A phenylalanine in a loop, with a second phenylalanine and a methionine on either side and a tryptophan close by, marked the centre of the binding site on a DUF4143 domain-containing protein from Lachnotalea sp. AF33-28. A 70-residue minibinder was modified against this site. All structures and binding outcomes described here were estimated by computation, and none was measured.

Target sequence: MKQGARAREYEDALHWLVSAEVVTKVPRCTKPALPLSAYEDLSAFKVYAADVALLRRLAQLDISSFLHPTQLFTEFKGAFVENYILQALTAAFPVPLRYWTSSDNRYEVDFLLQHKNHIIPIEVKADTNISSSSLKAIKRLHDNDFGLRIRYSLQNLKLDGDVLNIPFFMADWTEKLITLALQRSV

Starting binder sequence: MSDFEELIEKIEKQAGDPDNWQAINKLWIEYFIENPSDPEFRRAEYAKFRRVLRKIFDDDDVLVALLDRR

Backbone model:
């Protein structure tokens, strides 16, 4: 943090919220490989609300200006939906989630899920643009057999090769859908 | 009819029809994610919403059929 004395006051508030388990940190991974913990970059992380219902109250505490430089989470549809997906995944899967960026920072995958013997890249697309450039990039750059790659979107449930599109309202069925999709994606 | 009741009715009547999932998905986002209504009221609504979805999607045969569509 390079901000002045007011920034330090907000960093203290953020640390309080983290210690109270009101927010969740999601660390970066440099490589999408098993185990994710071995490739974690502890100096880089994103911050999410532990519960989407509380996300608005966190923004009202004027501490969100010291989080990621995305403007106020509550002002963007994508930020709310991404946080909801993290909440659902954190509740369903015991291994903490990470995110990935390419070494040149050109590409970013919202989450990496370690489930059993699979690393599953996950992107959340809240707009009508369903381009999967980051899911394509992570597969190209790492040439891994991920088994499955997931996109949450406004579109219908569909398995297209090894890309599983899950509509947002079905997020709580993710583990079951992964199981079924892996049996079918060859 | 309230927006929530409309959403529940649409899901109950039309969840098996993929052509309506974009509309359901959008209403879900607008109602639960973007709308800052009273959290206590939303808890009861969310519980009912989840119960309706479980009636439909807690059935592996349904999920398999949906994954196999097309």
């Amino acid at each position: 943090m390079k901000q002045g004395a007011r920034a330090r006051e907000y960093e203290d508030a953020l640390h309080w919220l983290v210690s109270a388990e009101v927010v969740t940190k999601v660390p970066r991974c440099t490589k999408p490989a098993l185990p994710l913990s071995a490739y974690e970059d502890l100096s880089a992380f994103k911050v999410y609300a532990a519960d989407v219902a509380l996300l608005r109250r966190l923004a009202q505490l004027d501490i969100s200006s010291f989080l990621h430089p995305t403007q106020l989470f509550t002002e963007f549809k994508g930020a709310f939906v991404e946080n909801y997906i993290l909440q659902a995944l954190t509740a369903a899967f015991p291994v903490p989630l990470r995110y990935w960026t390419s070494s040149d920072n050109r590409y970013e995958v919202d989450f990496l899920l370690q489930h059993k013997n699979h690393i599953i890249p996950i992107e959340v697309k809240a707009d009508t643009n369903i381009s999967s450039s980051s899911l394509k990039a992570i597969k190209r750059l790492h040439d891994n057999d991920f088994g499955l790659r997931i996109r949450y979107s406004l579109q219908n449930l569909k398995l297209d090769g090894d890309v599983l599109n899950i509509p947002f309202f079905m997020a709580d069925w993710t583990e079951k859908l992964i199981t079924l999709a892996l049996q079918r994606s060859v | 009819m309230s927006d929530f009741e409309e959403l529940i009715e649409k899901i109950e009547k039309q969840a098996g029809d993929p052509d309506n999932w974009q509309a359901i998905n959008k209403l879900w986002i607008e109602y639960f994610i973007e709308n800052p209504s009273d959290p206590e009221f939303r808890r009861a609504e969310y519980a009912k919403f989840r119960r309706v979805l479980r009636k439909i999607f807690d059935d592996d045969d349904v999920l398999v059929a949906l994954l196999d569509r097309r």

In the starting model, binder W21, I24, N25 and W28 in helix 2 and L53 and F57 in helix 3 surrounded target F169. The far end of helix 2 reached target F80 and Y84, while helix 4 lay along target L157, L177 and L180. Binder R50, D60 and D68 formed salt bridges with target D172, K176 and R184, respectively. Each mutant was built from and compared with the reference, meaning the best design up to that point.

With W28F, predicted binding went up. The helix 2 phenylalanine met the same target residues as the tryptophan had: Y84, F168 and F169. Elsewhere, binder P39 gained contact with target R57, and binder I29 lost target K77. The smaller ring may have fitted this aromatic cluster more easily. The mutant became the reference.

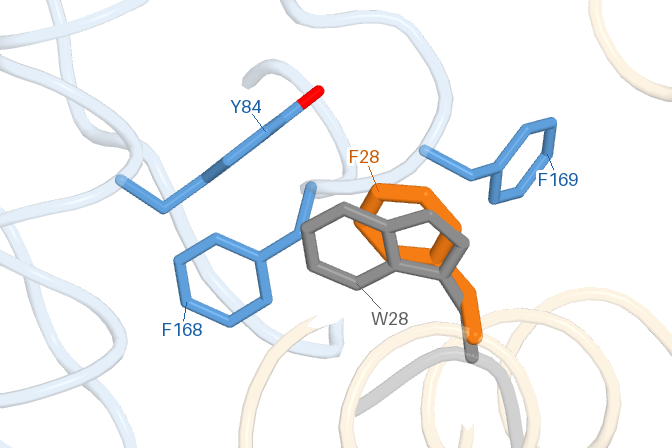
W28F beside target Y84, F168 and F169, with the old side chain in gray, the new one in orange and target residues in blue. In every panel, a dashed line is a polar contact in that particular model; the discussion ignores those that don't recur across predictions.

I24L/P36L yielded a binder predicted to grip the target about as firmly as the reference. L24 kept the isoleucine's contact with target F169, and loop position 36 exchanged target R56 for V52 and Y84. Binder R42 gained a salt bridge to target D51, but hydrogen bonds from binder N25 to the target F169 backbone and from binder Y46 to target D172 disappeared. Gains and losses may have cancelled, and neither substitution was kept.

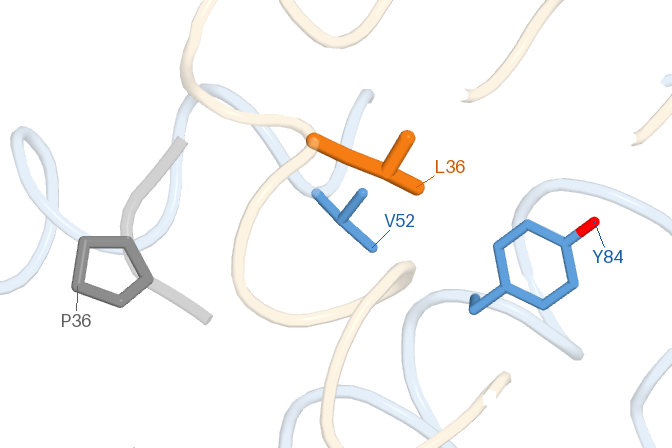
P36L near target V52 and Y84, with the old binder laid onto the new pose.

The P36A/P39R mutant showed better predicted binding. A36 rested against target A53, whereas the proline had touched R56. In helix 3, position 39 gave up its contact with target R57 and formed a salt bridge with D51. Charge pairing or the removal of two rigid prolines could have helped, but the effects of the substitutions were not separated. Both were carried into the new reference.

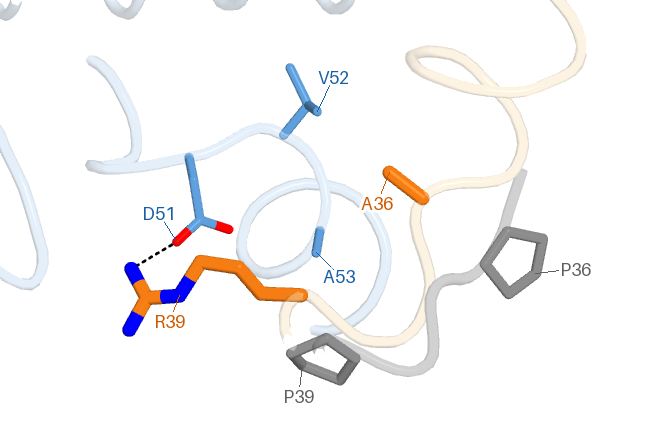
P36A/P39R near target D51, V52 and A53, with the old binder laid onto the new pose.

Engineered into the reference, V64K preserved predicted binding. The helix 4 valine had touched target L180 and R184, and the lysine retained only L180. Its aliphatic stem probably substituted adequately for valine against that leucine. The substitution was not retained.

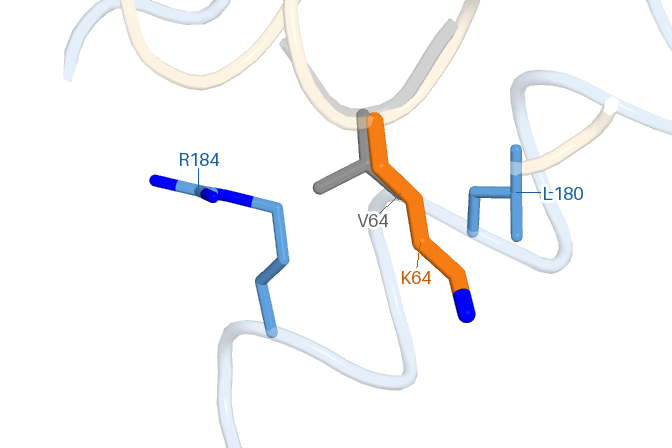
V64K beside target L180 and R184.

The L53W mutant was predicted to bind less tightly than the reference and was discarded. Like leucine, the helix 3 tryptophan contacted target F169 and W173. However, binder W21 lost target L157 and P167, and binder R54 lost W173, despite new hydrogen bonds elsewhere to target Q155 and K176. The bulky indole probably displaced its neighbours in an already filled space.

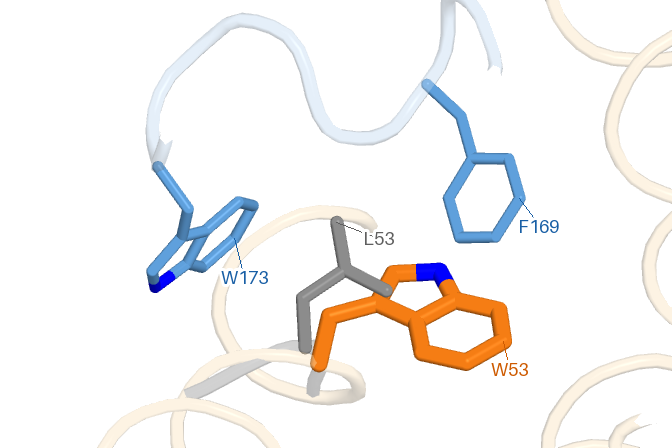
L53W beside target F169 and W173.

With D38S/L67V, predicted binding stayed about level, although the binder shifted on the target. Loop residue D38 had made no steady contact, and serine only grazed target R56. In helix 4, L67 had lain against target L157 and L180, whereas the shorter valine just brushed L180 and R184. Binder W21 lost target N156 and P167, but new contacts, including a salt bridge from binder R43 to target D51, may have compensated. The reference was unchanged.

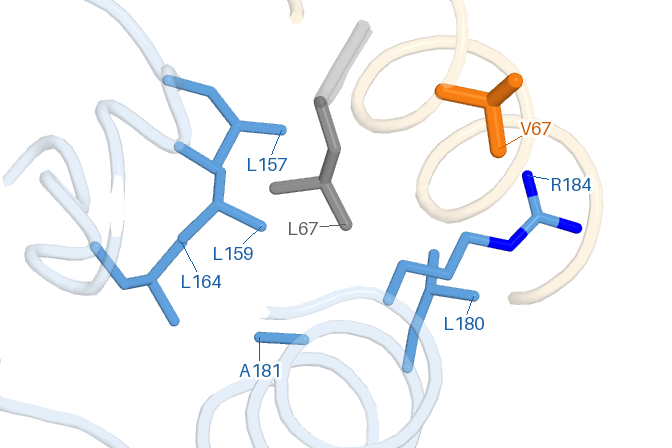
L67V among target L157, L159, L164, L180, A181 and R184.

N25Y yielded a binder expected to grip the target far less firmly. The helix 2 asparagine had hydrogen-bonded to the backbone of target S153, L154, F168 and F169. Tyrosine retained only the bond to L154 and lost contact with P167 and F168, while binder W21 lost target P167 and M170. A compact amide can both donate and accept hydrogen bonds in a narrow space, an arrangement the large ring apparently could not reproduce. The mutant was rejected.

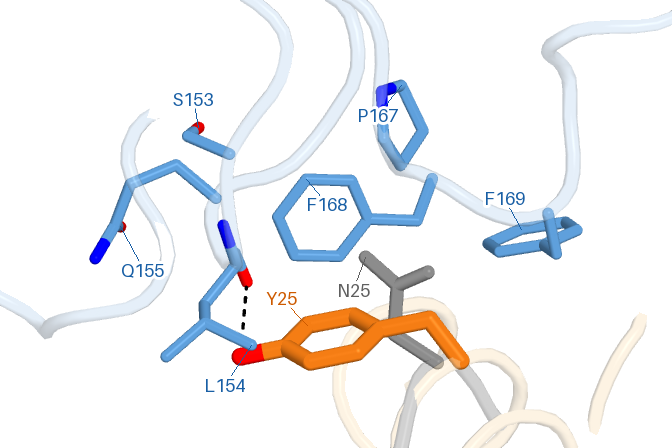
N25Y among target S153, L154, Q155, P167, F168 and F169.

The F28L mutant showed much poorer predicted binding and was dropped. Leucine kept contact with target F169 but no longer reached Y84 or F168. Binder I33 also lost target Y84, and binder N25 lost its hydrogen bond to the target L154 backbone. Hydrophobicity alone thus seemed insufficient at position 28, where a flat ring had spanned the aromatic cluster.

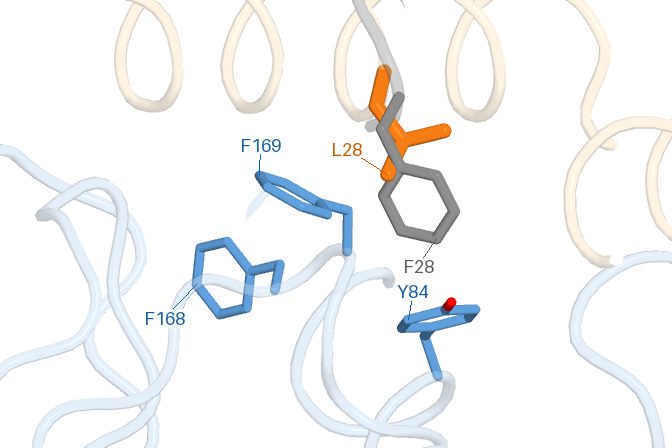
F28L beside target Y84, F168 and F169.

Introduced into the reference, L67F left predicted binding essentially intact. The ring kept the leucine's contacts with target L157 and L180 and added L159, L164, L177, A181 and R184. Meanwhile, binder R54 and D58 lost their interactions with target W173, and D58 paired with target K176. The hydrophobic patch appeared to have room for a larger residue, but the wider contact brought no net benefit, and L67 was kept.

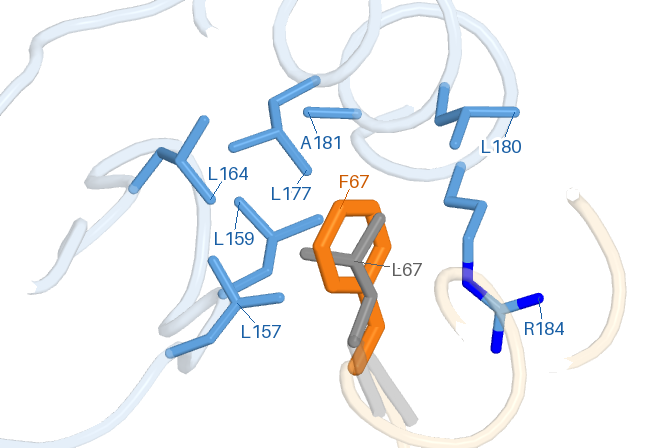
L67F among target L157, L159, L164, L177, L180, A181 and R184.

The S37I mutant was predicted to bind about as tightly as the reference. Neither serine nor isoleucine at this loop position made steady contact with the target, so the added hydrophobic surface presumably had no partner. The substitution was not adopted.

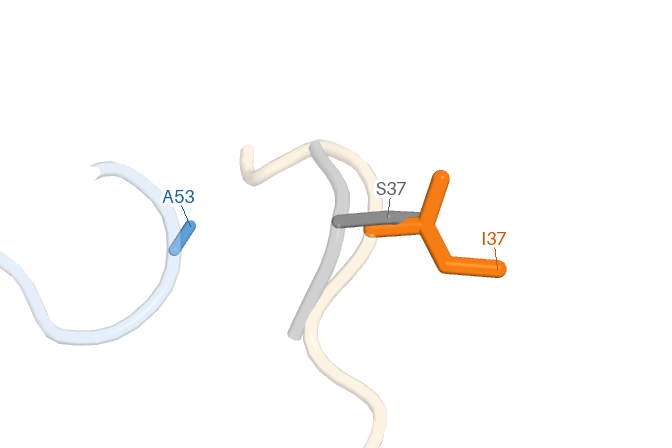
S37I near target A53.

With N25A, predicted binding went down. Alanine still touched target L154 and F169, but it lost P167 and F168 and all of the asparagine's hydrogen bonds to the target backbone. Since a methyl group was unlikely to cause crowding, the result suggested that the amide itself contributed to the interface. N25 was retained.

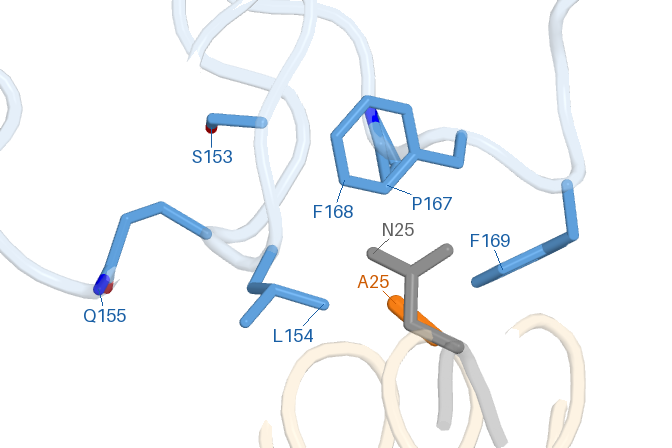
N25A among target S153, L154, Q155, P167, F168 and F169.

E34D yielded a binder with about the same predicted grip as the reference. At the end of helix 2, both residues used their backbone to hydrogen-bond with target R56. The glutamate had touched target K77, and the aspartate formed a salt bridge with it. Such pairs often add little at an interface edge, where water competes for the charges. E34 stayed in place.

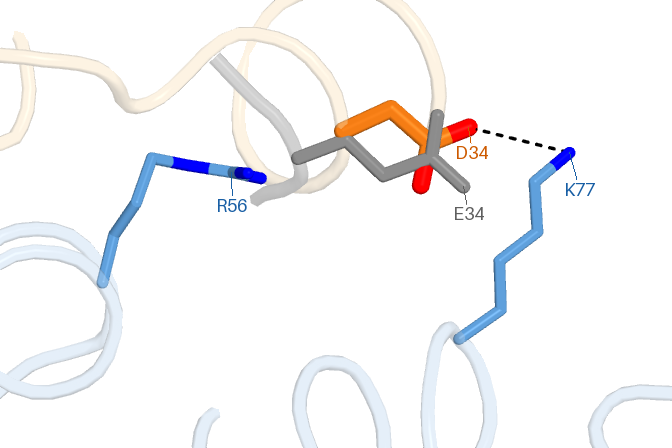
E34D beside target R56 and K77.

The R39K mutant showed unchanged predicted binding. Lysine kept the positive charge but lost the arginine's salt bridge to target D51 and made no steady target contact. That bridge therefore seemed dispensable, which cautioned against crediting it with the earlier gain from P36A/P39R. The reference kept R39.

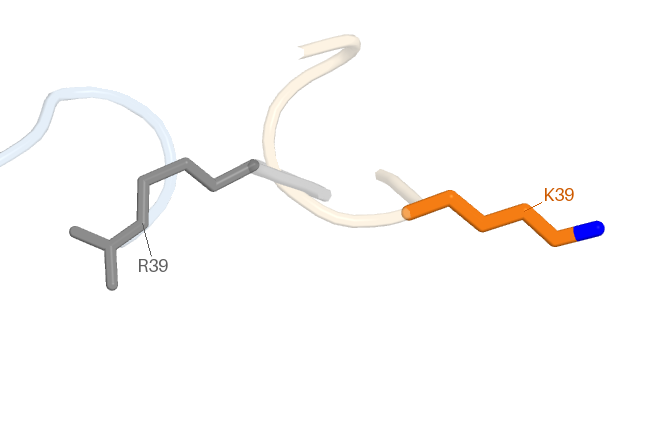
R39K, with the old binder laid onto the new pose and no target residue close enough to be drawn.

Built into the reference, F28Y loosened predicted binding. Tyrosine still contacted target Y84 and F169 and added a hydrogen bond to Y84, but it lost F168. Binder Y46 also lost its hydrogen bonds to target Y84 and D172. The new hydroxyl may have competed with Y46 and drawn the ring out of position, trading established interactions for a less useful one. The mutant was set aside.

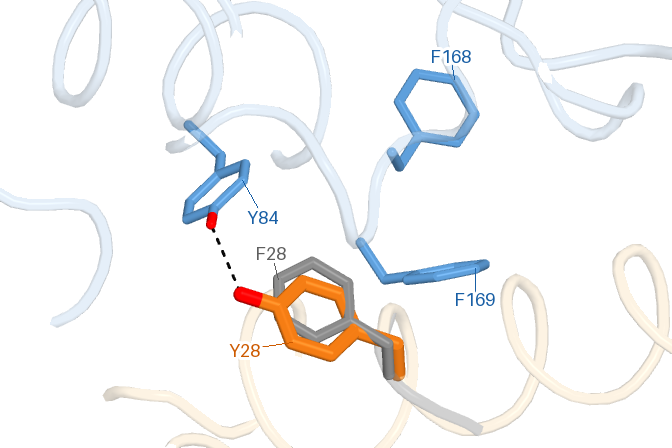
F28Y beside target Y84, F168 and F169.

The N25F mutant was predicted to bind far less tightly than the reference and was not kept. Phenylalanine touched target L154 and F168 but lost P167, F169 and the hydrogen bonds to the target backbone. Binder F28 also lost target F168, and binder I29 lost target V81. As with tyrosine, the ring probably both removed polar anchoring and disturbed the seating of helix 2.

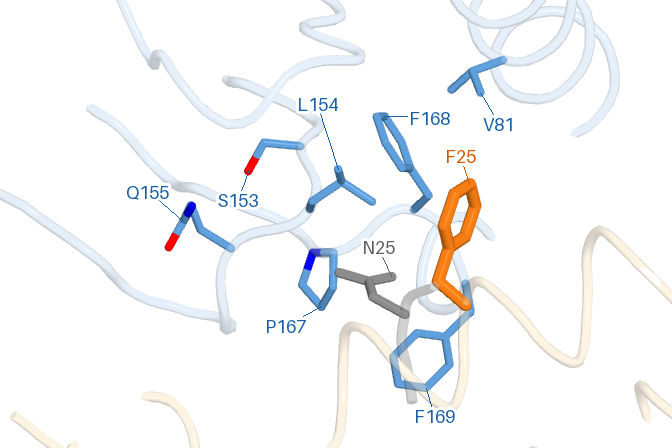
N25F among target V81, S153, L154, Q155, P167, F168 and F169.

With N25L, predicted binding fell sharply. Leucine, close to asparagine in size, contacted target L154, F168 and F169 but could not hydrogen-bond to their backbone. Binder F28 and I29 again lost target F168 and V81, respectively. Covering those backbone groups with a nonpolar side chain may have been costlier than leaving space, consistent with the smaller loss for alanine. The reference again kept N25.

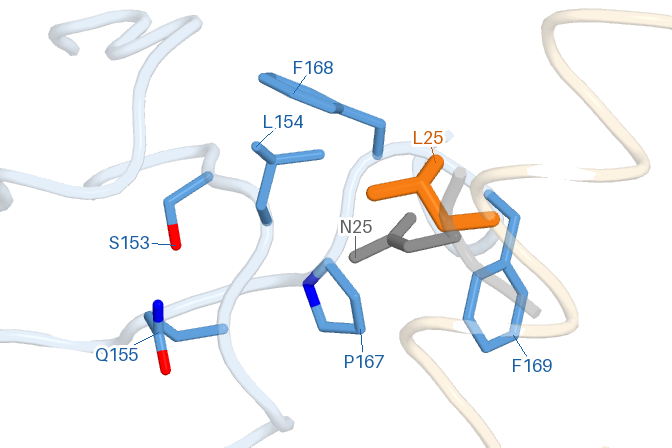
N25L among target S153, L154, Q155, P167, F168 and F169.

L66V yielded a binder predicted to grip the target more firmly. The helix 4 valine touched target L157, as leucine had. Elsewhere, binder E34 reached target F73, binder D60 reached target L180, and the binder F57 backbone hydrogen-bonded to target K176. Binder W21 lost target P167, and binder N25 and K26 lost target L154. The shorter side chain may have let the helices settle differently, but the contacts did not clearly explain the gain. The mutant became the reference.

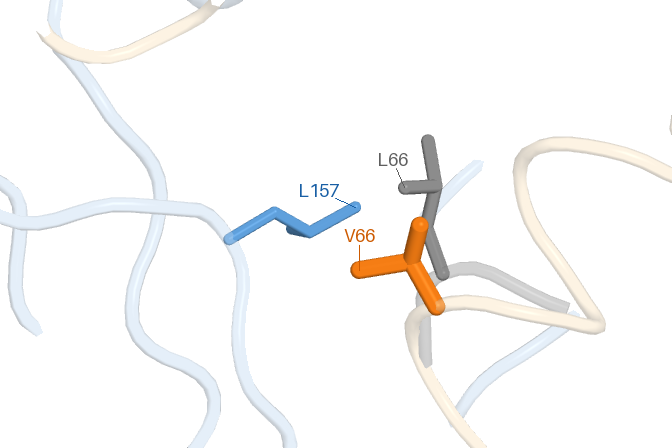
L66V beside target L157.

The best design overall was W28F/P36A/P39R/L66V. Its predicted binding was far better than that of the starting binder, and its interface was modelled with confidence.

Final binder sequence: MSDFEELIEKIEKQAGDPDNWQAINKLFIEYFIENASDREFRRAEYAKFRRVLRKIFDDDDVLVAVLDRR

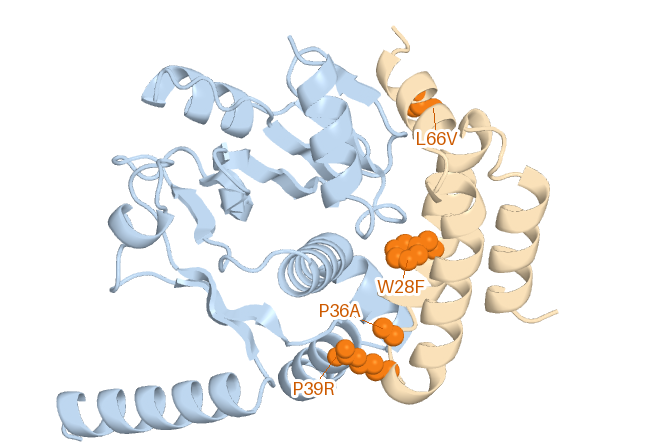
The final complex, with the target in pale blue, the binder in pale orange and side chains that differ from the start as orange spheres.

Taken together, the predictions favored a binder that enclosed target F169 with hydrophobic side chains while satisfying the nearby backbone. Asparagine at binder position 25 supplied those hydrogen bonds, to target S153, F168 and F169 in the final model, and every replacement tested was detrimental. Against target Y84, F168 and F169, phenylalanine was preferred at binder position 28 over tryptophan, tyrosine and especially leucine. Leucine suited position 53 beside target F169 and W173, and valine suited position 66 beside L157. Binder W21 and F57 completed the hydrophobic core, Y46 hydrogen-bonded to target Y84 and D172, and R50, D60 and D68 supplied salt bridges, although none of these was varied.

The periphery was more permissive. Binder positions 34, 37, 39, 64 and 67 accepted substitutions with little predicted effect, while A36 and R39 were favored as a pair. The predictions argued against removing the amide at position 25, losing the ring or adding a hydroxyl at position 28, and crowding position 53. They favored preserving the fit around target F169 over adding contacts at the edges.